Fitting a nanobody to a bacterial acyl-CoA thioesterase

This site on a bacterial acyl-CoA thioesterase mixes charged side chains with nonpolar ones along a helical surface. Covering the nonpolar groups is favorable, but any charge that a binder cuts off from water needs a new partner.

Target sequence: MKDLKQFPVIFTIPVQWGEMDSFGHVNNVAYFRWCETARVEYLERIGLSASNGPKGLGPIVARIECNYRKPITYPDTVHVGAKVTRIGNSSFEMEHAIYTDALGLVADASSTLVVVDYGAGRSMPVPEAVRSAIRDLEKRDL

Starting nanobody: DVQLQESGGGLVQAGGSLRLSCAASGSINGFTLIGWWRQAPGKEREFVARILGLRSIRLADSVKGRFTISIDSAENTLALQMNRLKPEDTAVYYCFATLLGHYWGQGTQVTVSS

Modelled complex:
């Protein structure tokens, strides 16, 4: 069960009328944008954000998927959780849960992020500082 | 692709104010993150302020209480209001945005004289 309490980062976003498609539901692309927003907040906390500059260390999304459980309509409020579930050598796996005030759990998602040295233009091992930041934020031995 | 263009830089006395503006070629409301970074001579680029998801504002500790970041959706611009400027605020200020990629402006010079 995707309980919001298990997510160290939660981002709250109102549904916009313009996110509705012609079939009367929020378009599936909006769900990915909500996940991206929560992921950016997480990345800032672990030191893998734009704050490192254009030649610094940063992430790239190698894969993302979303399981849509319930359609959403305007008006509503979205709560998106973000957490890391596994740390590999140069990558890590993230999980998201999307809740709304009106509907409860409406979607879940996962992604694979790769650490990139943008100055060198190549992937690199997840730095120990980043690994430690993830472990501290998750309060788990990953 | 996204083009970002800063304006409003210049020379100002310590204690003075400046307002920077960043114009975007695409809709500014579409960015996941948009903000300001700066680079002083001989130093690395550092974070100043950003807006995440059009609502979550963060400012660097060194500028809290003096700088305000905002979006003008009608003009499709990001603004940085800088008050009570200090010589250590002297830097090139860069607009930055994230939307599937990372985009930087060319920068605008802010010089604060003592």
């Amino acid at each position: 069960m995707k309980d919001l309490k298990q997510f160290p980062v939660i981002f709250t976003i109102p549904v916009q009328w313009g996110e509705m498609d012609s079939f009367g539901h929020v378009n599936n692309v909006a769900y990915f944008r909500w996940c991206e927003t929560a992921r950016v907040e997480y990345l800032e906390r672990i030191g893998l954000s734009a704050s490192n500059g254009p030649k610094g260390l940063g992430p790239i999304v190698a894969r993302i998927e979303c399981n849509y459980r319930k359609p959403i309509t305007y008006p509503d409020t979205v709560h998106v959780g973000a957490k890391v579930t596994r740390i590999g050598n140069s990558s890590f796996e993230m999980e998201h849960a999307i809740y709304t005030d009106a509907l409860g759990l409406v979607a879940d998602a996962s992604s694979t992020l790769v650490v990139v040295d943008y100055g060198a233009g190549r992937s690199m091992p997840v730095p120990e500082a980043v690994r430690s930041a993830i472990r501290d934020l998750e309060k788990r031995d990953l | 692709d996204v083009q970002l263009q800063e304006s409003g830089g210049g020379l100002v006395q310590a204690g003075g104010s400046l307002r920077l503006s960043c114009a975007a070629s695409g809709s500014i409301n579409g960015f996941t993150l948009i903000g300001w970074w700066r680079q002083a001579p001989g130093k690395e680029r550092e974070f100043v302020a950003r807006i995440l998801g059009l609502r979550s504002i963060r400012l660097a500790d060194s500028v809290k209480g003096r700088f305000t970041i905002s979006i003008d959706s009608a003009e499709n611009t990001l603004a940085l209001q800088m008050n009570r400027l200090k010589p250590e605020d002297t830097a090139v200020y860069y607009c930055f945005a994230t939307l599937l990629g990372h985009y930087w402006g060319q920068g605008t010079q802010v010089t604060v004289s003592s």

Structures and outcomes here are computed rather than measured, so each change in binding reflects how a predictive model judges the interface. Numbering runs sequentially along each chain, without an antibody scheme. Every round makes replacements in the parent sequence, the best binder so far.

What do F to W at position 31, T to P at 32, L to F at 33 and F to Y at 96 do to binding? They are predicted to impair it greatly, and the parent sequence stays. Binder T32 normally hydrogen-bonds to target E36 and rests against E36 and T37. Proline removes its hydroxyl and constrains the CDR1 loop, a plausible cause, but the variant has no reliable structure to check.

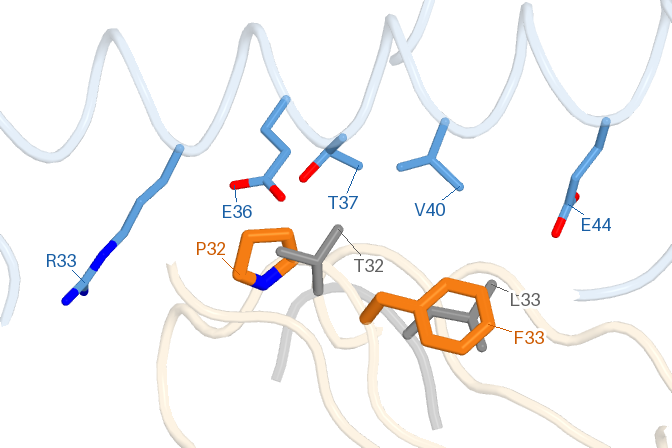
T to P at position 32 and L to F at 33 near target E36, T37 and V40, with old side chains gray, new ones orange and target residues blue. These views use one predicted model apiece and draw its polar contacts as dashes; the discussion ignores those that don't recur across predictions.

Does T to I at position 98 make a stronger or weaker binder? Stronger, by prediction, and it becomes the parent sequence. The threonine in CDR3 has no consistent partner, whereas isoleucine lies against target E36 and V40. The larger hydrocarbon probably fills space over their nonpolar atoms. Binder L100 also gains a backbone hydrogen bond with target E36.

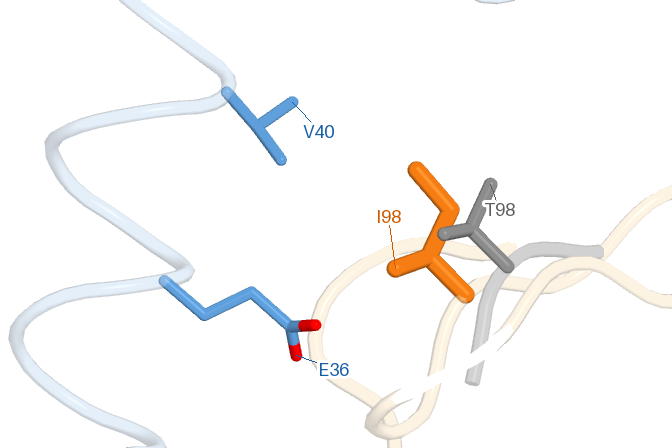
T to I at position 98, with target E36 and V40.

With F to L at position 31, T to S at 32, R to I at 55 and L to D at 99, is the complex more or less stable? More stable in the model, and all four carry forward. Binder S32 keeps the hydrogen bond to target E36 and adds others to T37 and the R33 backbone. Position 55 trades target P14 for F11, a natural partner for isoleucine. Binder D99 forms a salt bridge with target R33, which leucine only grazes, though it sits near the negative E36. Position 31 still makes no lasting contact, and no replacement can be credited alone.

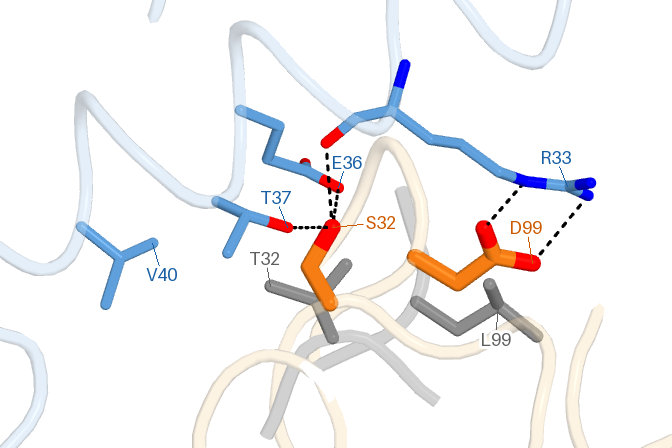
T to S at position 32 and L to D at 99, with target R33, E36 and T37.

If we introduce L to E at position 54 and D to T at 99, does binding go down? No, predicted binding holds steady, and the parent sequence is retained. Binder E54 hydrogen-bonds to target Q16, which leucine hardly reaches. Binder T99 gives up both the attraction to target R33 and the repulsion from E36, so gains and losses may cancel.

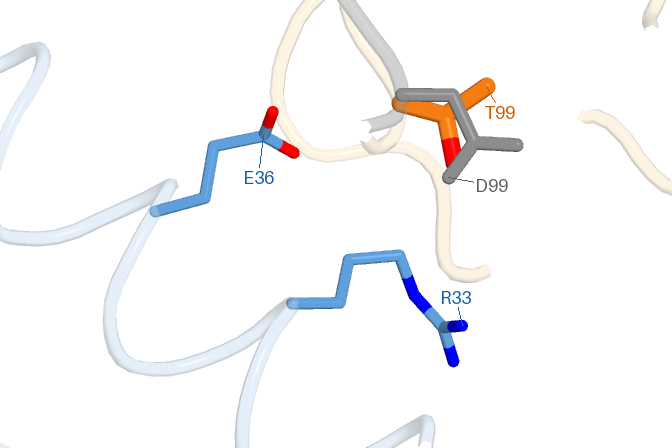
D to T at position 99, with target R33 and E36.

Do F to L at position 96 and L to F at 100 leave binding unchanged? Yes, roughly, in the prediction, so neither is adopted. Binder F100 extends leucine's contact with target F32 and R33 to V29, and binder G30 gains a backbone hydrogen bond with R33. Position 96, however, loses touch with target A50, possibly offsetting this.

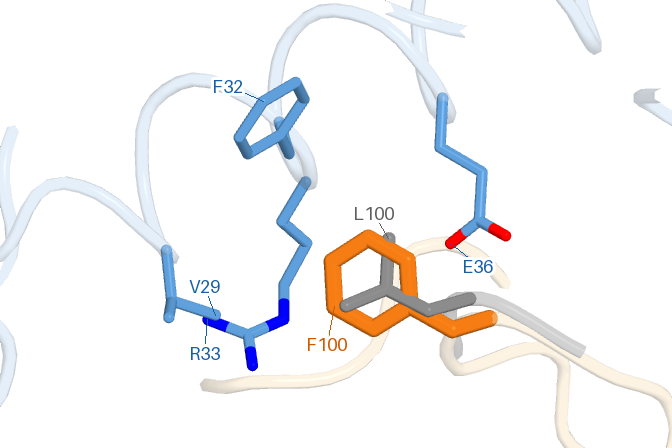
L to F at position 100, with target V29, F32, R33 and E36.

Should a binder with S to T at position 32 and L to F at 100 take priority? Yes, expected binding rises, and this is the new parent sequence. The ring again reaches target V29, and the binder's G30 hydrogen bond appears again. Binder T32 hydrogen-bonds only to target E36, and binder D99 no longer crowds that acid. Broader nonpolar coverage with binder F96 still in place may explain the gain, though threonine could contribute.

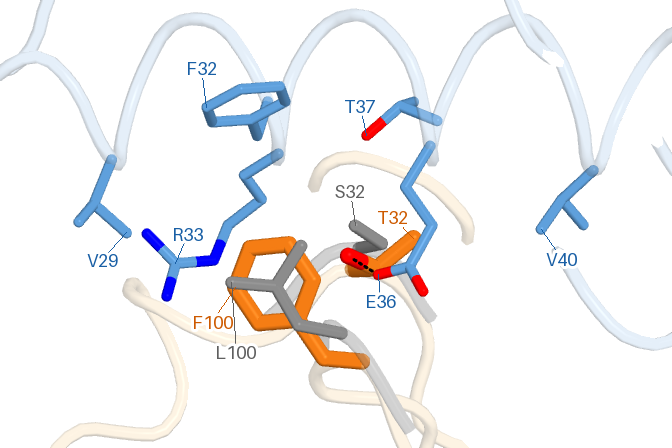
L to F at position 100 and S to T at 32, with target V29, F32, E36 and T37.

How do G to S at position 30, T to P at 32, L to I at 33 and F to W at 100 affect binding? They severely impair it in the model and are dropped. No dependable complex emerges. Proline again removes the hydroxyl that binds target E36, and tryptophan may be too bulky against target V29 and F32.

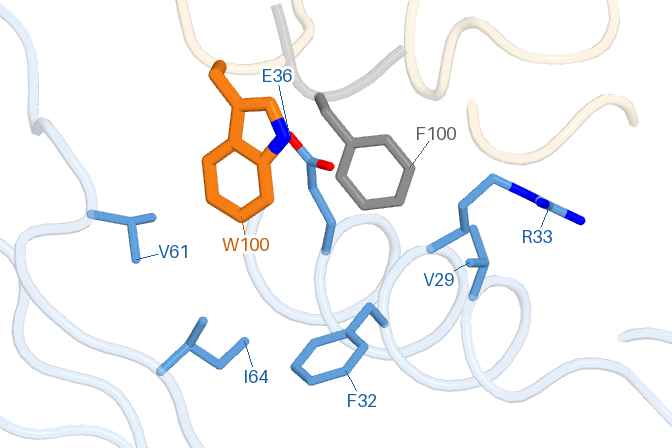
F to W at position 100, with target V29, F32, R33 and E36.

Is a variant with G to Y at position 30, L to I at 33, L to G at 54 and S to N at 56 stronger or weaker? It is predicted to be much weaker, so the parent sequence stands. In the parent, binder G30 bonds through its backbone to target R33 and binder S56 touches target F11, while the two leucines are peripheral. Tyrosine may not fit where glycine sits, but the variant's placement is too uncertain to tell.

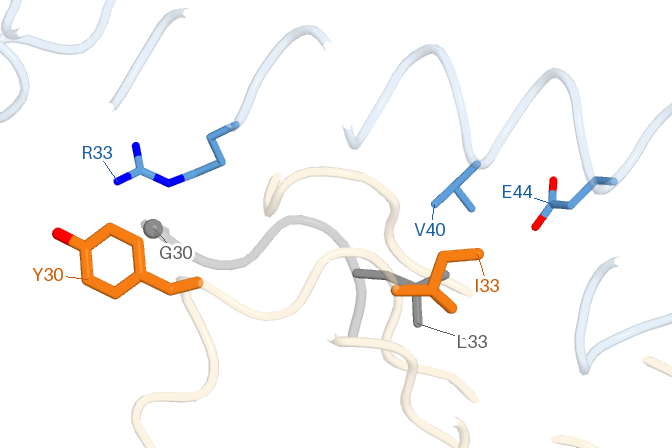
L to I at position 33 and G to Y at 30, with target R33, V40 and E44.

Would L to I at position 31, L to P at 52, G to N at 53 and L to F at 54 make the complex more or less stable? Far less stable, as computed, and none is kept. Binder L52 nestles among target F11, T37, V40 and E41, while the other three only skim the surface. Proline could empty that patch and distort CDR2, though no trustworthy structure confirms it.

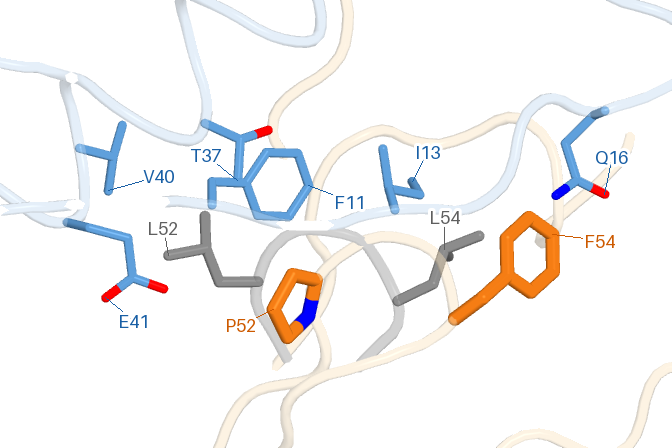
L to P at position 52 and L to F at 54, with target F11, Q16, T37 and V40.

Does binding fall with R to Q at position 50, S to Y at 56, R to G at 58 and F to I at 100? Yes, predicted binding drops sharply, and the variant is set aside. Binder R50 pairs with target E41 and E44, and binder R58 with E44. The model cannot place the variant confidently, but removing both positive charges is a likely cost, perhaps compounded by losing the ring at 100.

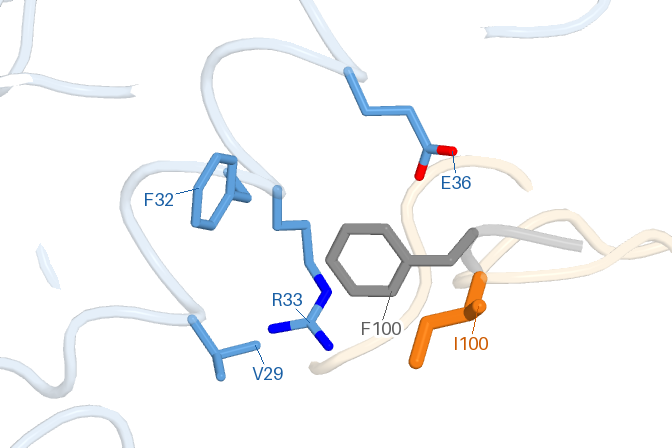
F to I at position 100, overlaid on the parent's pose, with target V29, F32, R33 and E36.

Does I to L at position 55 leave binding unchanged? Yes, it is modelled as about the same, and isoleucine stays. Leucine leaves target F11 and only brushes T12, I13 and P14, while binder R50 loses its salt bridge to target E41. Neither lost contact appears essential.

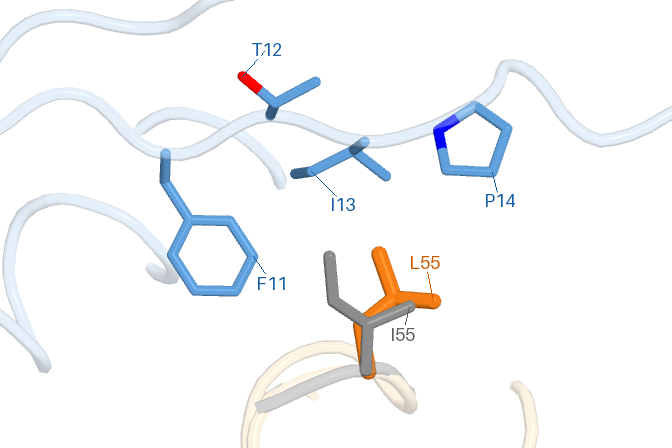
I to L at position 55, with target F11, T12, I13 and P14.

Is it worth prioritizing I to V at position 28, L to G at 54, D to L at 99 and H to N at 102? Yes, predicted binding rises, and all four enter the parent sequence. Binder L99 lies against target R33 in place of the salt bridge, and binder I55 now reaches target I13. Binder N102 grazes target A50 and Y118, while positions 28 and 54 have no regular partner. The binder also loses the bonds from G30 to target R33 and from R50 to target E41. Nonpolar packing may outweigh these losses, but the contacts do not settle it.

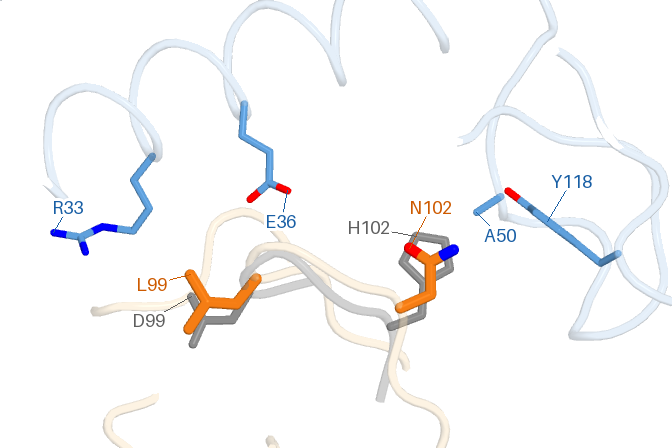
D to L at position 99 and H to N at 102, with target R33, E36, A50 and Y118.

What does R to Y at position 58 do to binding? It impairs predicted binding, so arginine remains. The salt bridge to target E44 disappears, and tyrosine finds no stable contact instead. This lone replacement suggests that positive charge matters here.

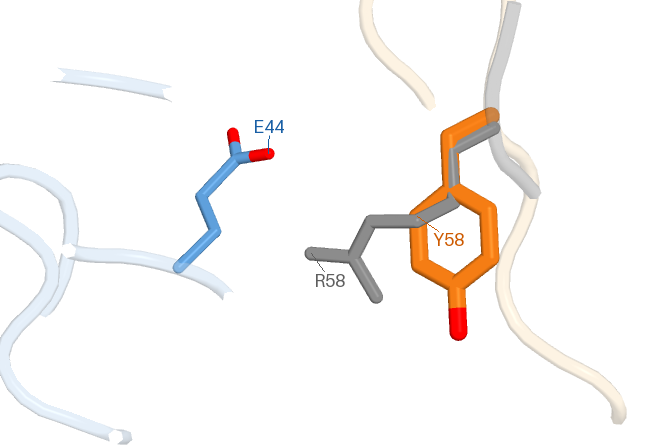
R to Y at position 58, with target E44.

Do L to I at position 52, I to V at 55, I to Y at 98 and L to E at 99 give a stronger or weaker binder? A far weaker one is predicted, and it is discarded. All four original residues make packing contacts, spanning target F11, I13, R33 and V40 among others. Changing their branching, size or charge may spoil the fit, but without a credible complex the cause stays open.

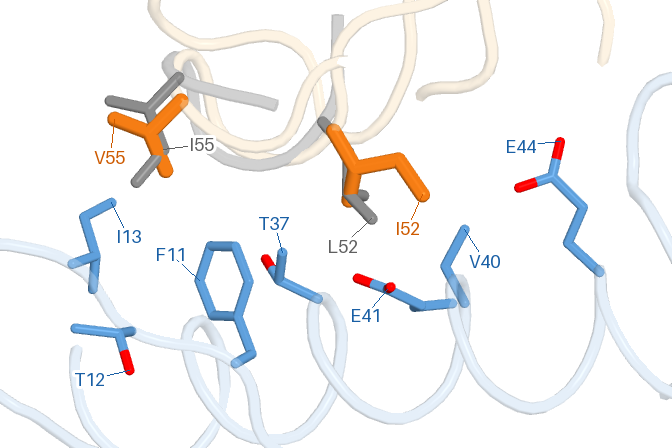
L to I at position 52 and I to V at 55, with target F11, I13, T37 and V40.

If R to Y at position 50 goes into the binder, is the complex more or less stable? Less stable by prediction, and the parent sequence stays. Tyrosine only skims target E44 and S51, where arginine forms a salt bridge with E44. Binder W37 also loses its hydrogen bond to the target S51 backbone. New contacts from binder W37 to target A50 and binder F47 to target S51 apparently cannot compensate.

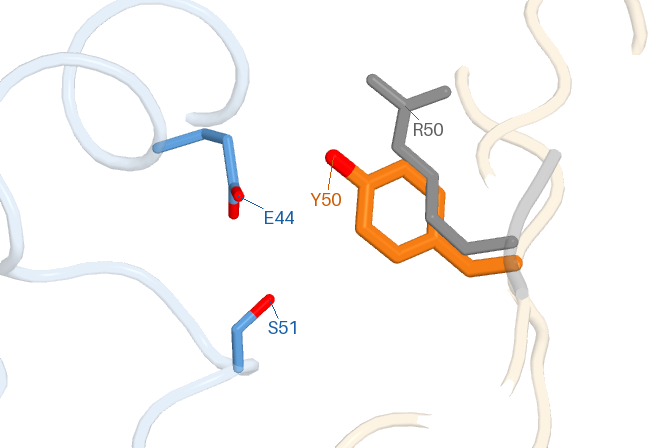
R to Y at position 50, with target E44 and S51.

If we introduce R to Q at position 50 and I to L at 55, does binding go down? Yes, computed binding falls steeply, and neither is kept. The variant has no convincing docked structure. Since leucine at 55 is tolerated in an earlier parent, suspicion falls on neutral glutamine, which cannot form the salt bridge with target E44. Disturbing binder I55's contacts with target F11 and I13 may add to the cost.

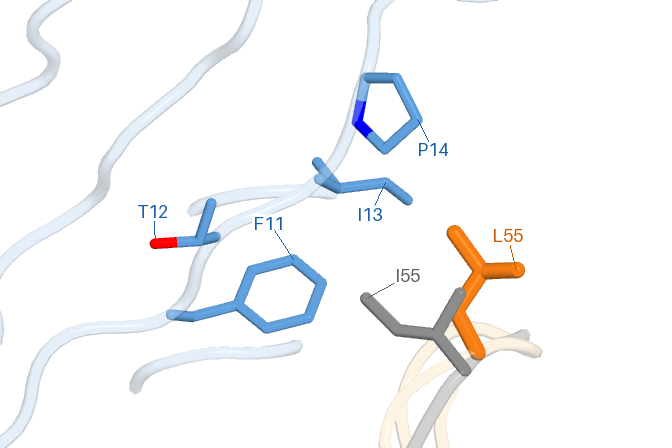
I to L at position 55, with target F11, T12, I13 and P14.

The best design comes from the twelfth round and is predicted to bind far better than the start, with a confidently modelled interface. It differs from the start by V28, L31, G54, I55, I98, F100 and N102.

Final nanobody: DVQLQESGGGLVQAGGSLRLSCAASGSVNGLTLIGWWRQAPGKEREFVARILGGISIRLADSVKGRFTISIDSAENTLALQMNRLKPEDTAVYYCFAILFGNYWGQGTQVTVSS

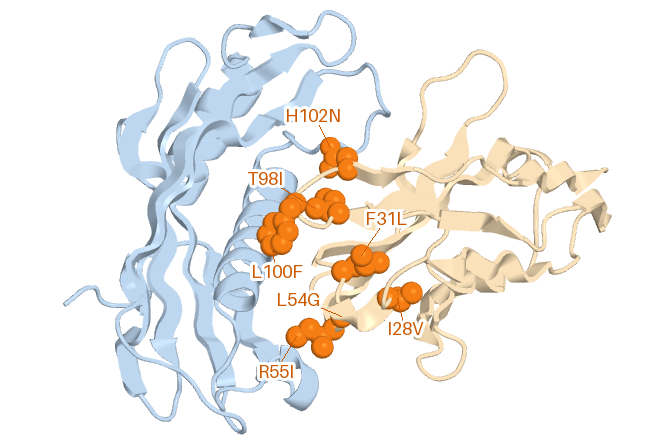
The whole final complex, with the target pale blue, the binder pale orange and side chains that differ from the start as orange spheres.

For this target, the predictions favor nonpolar packing supported by a few polar anchors. In CDR3, that means isoleucine at 98 against target E36 and V40, and phenylalanine at 100 across target V29, F32 and R33, with a backbone hydrogen bond to E36. Position 99 can meet target R33 without a negative charge. In CDR2, binder L52 and I55 provide aliphatic cover for target F11, while binder W37, F96 and W104 hold the target loop from A50 to P54.

The favored anchors are arginines at binder positions 50 and 58 facing target E44, and a small hydroxyl side chain at 32 for target E36. The predictions argue against trading either arginine for a neutral residue and, less certainly because those replacements come in groups, against proline at 32 or 52.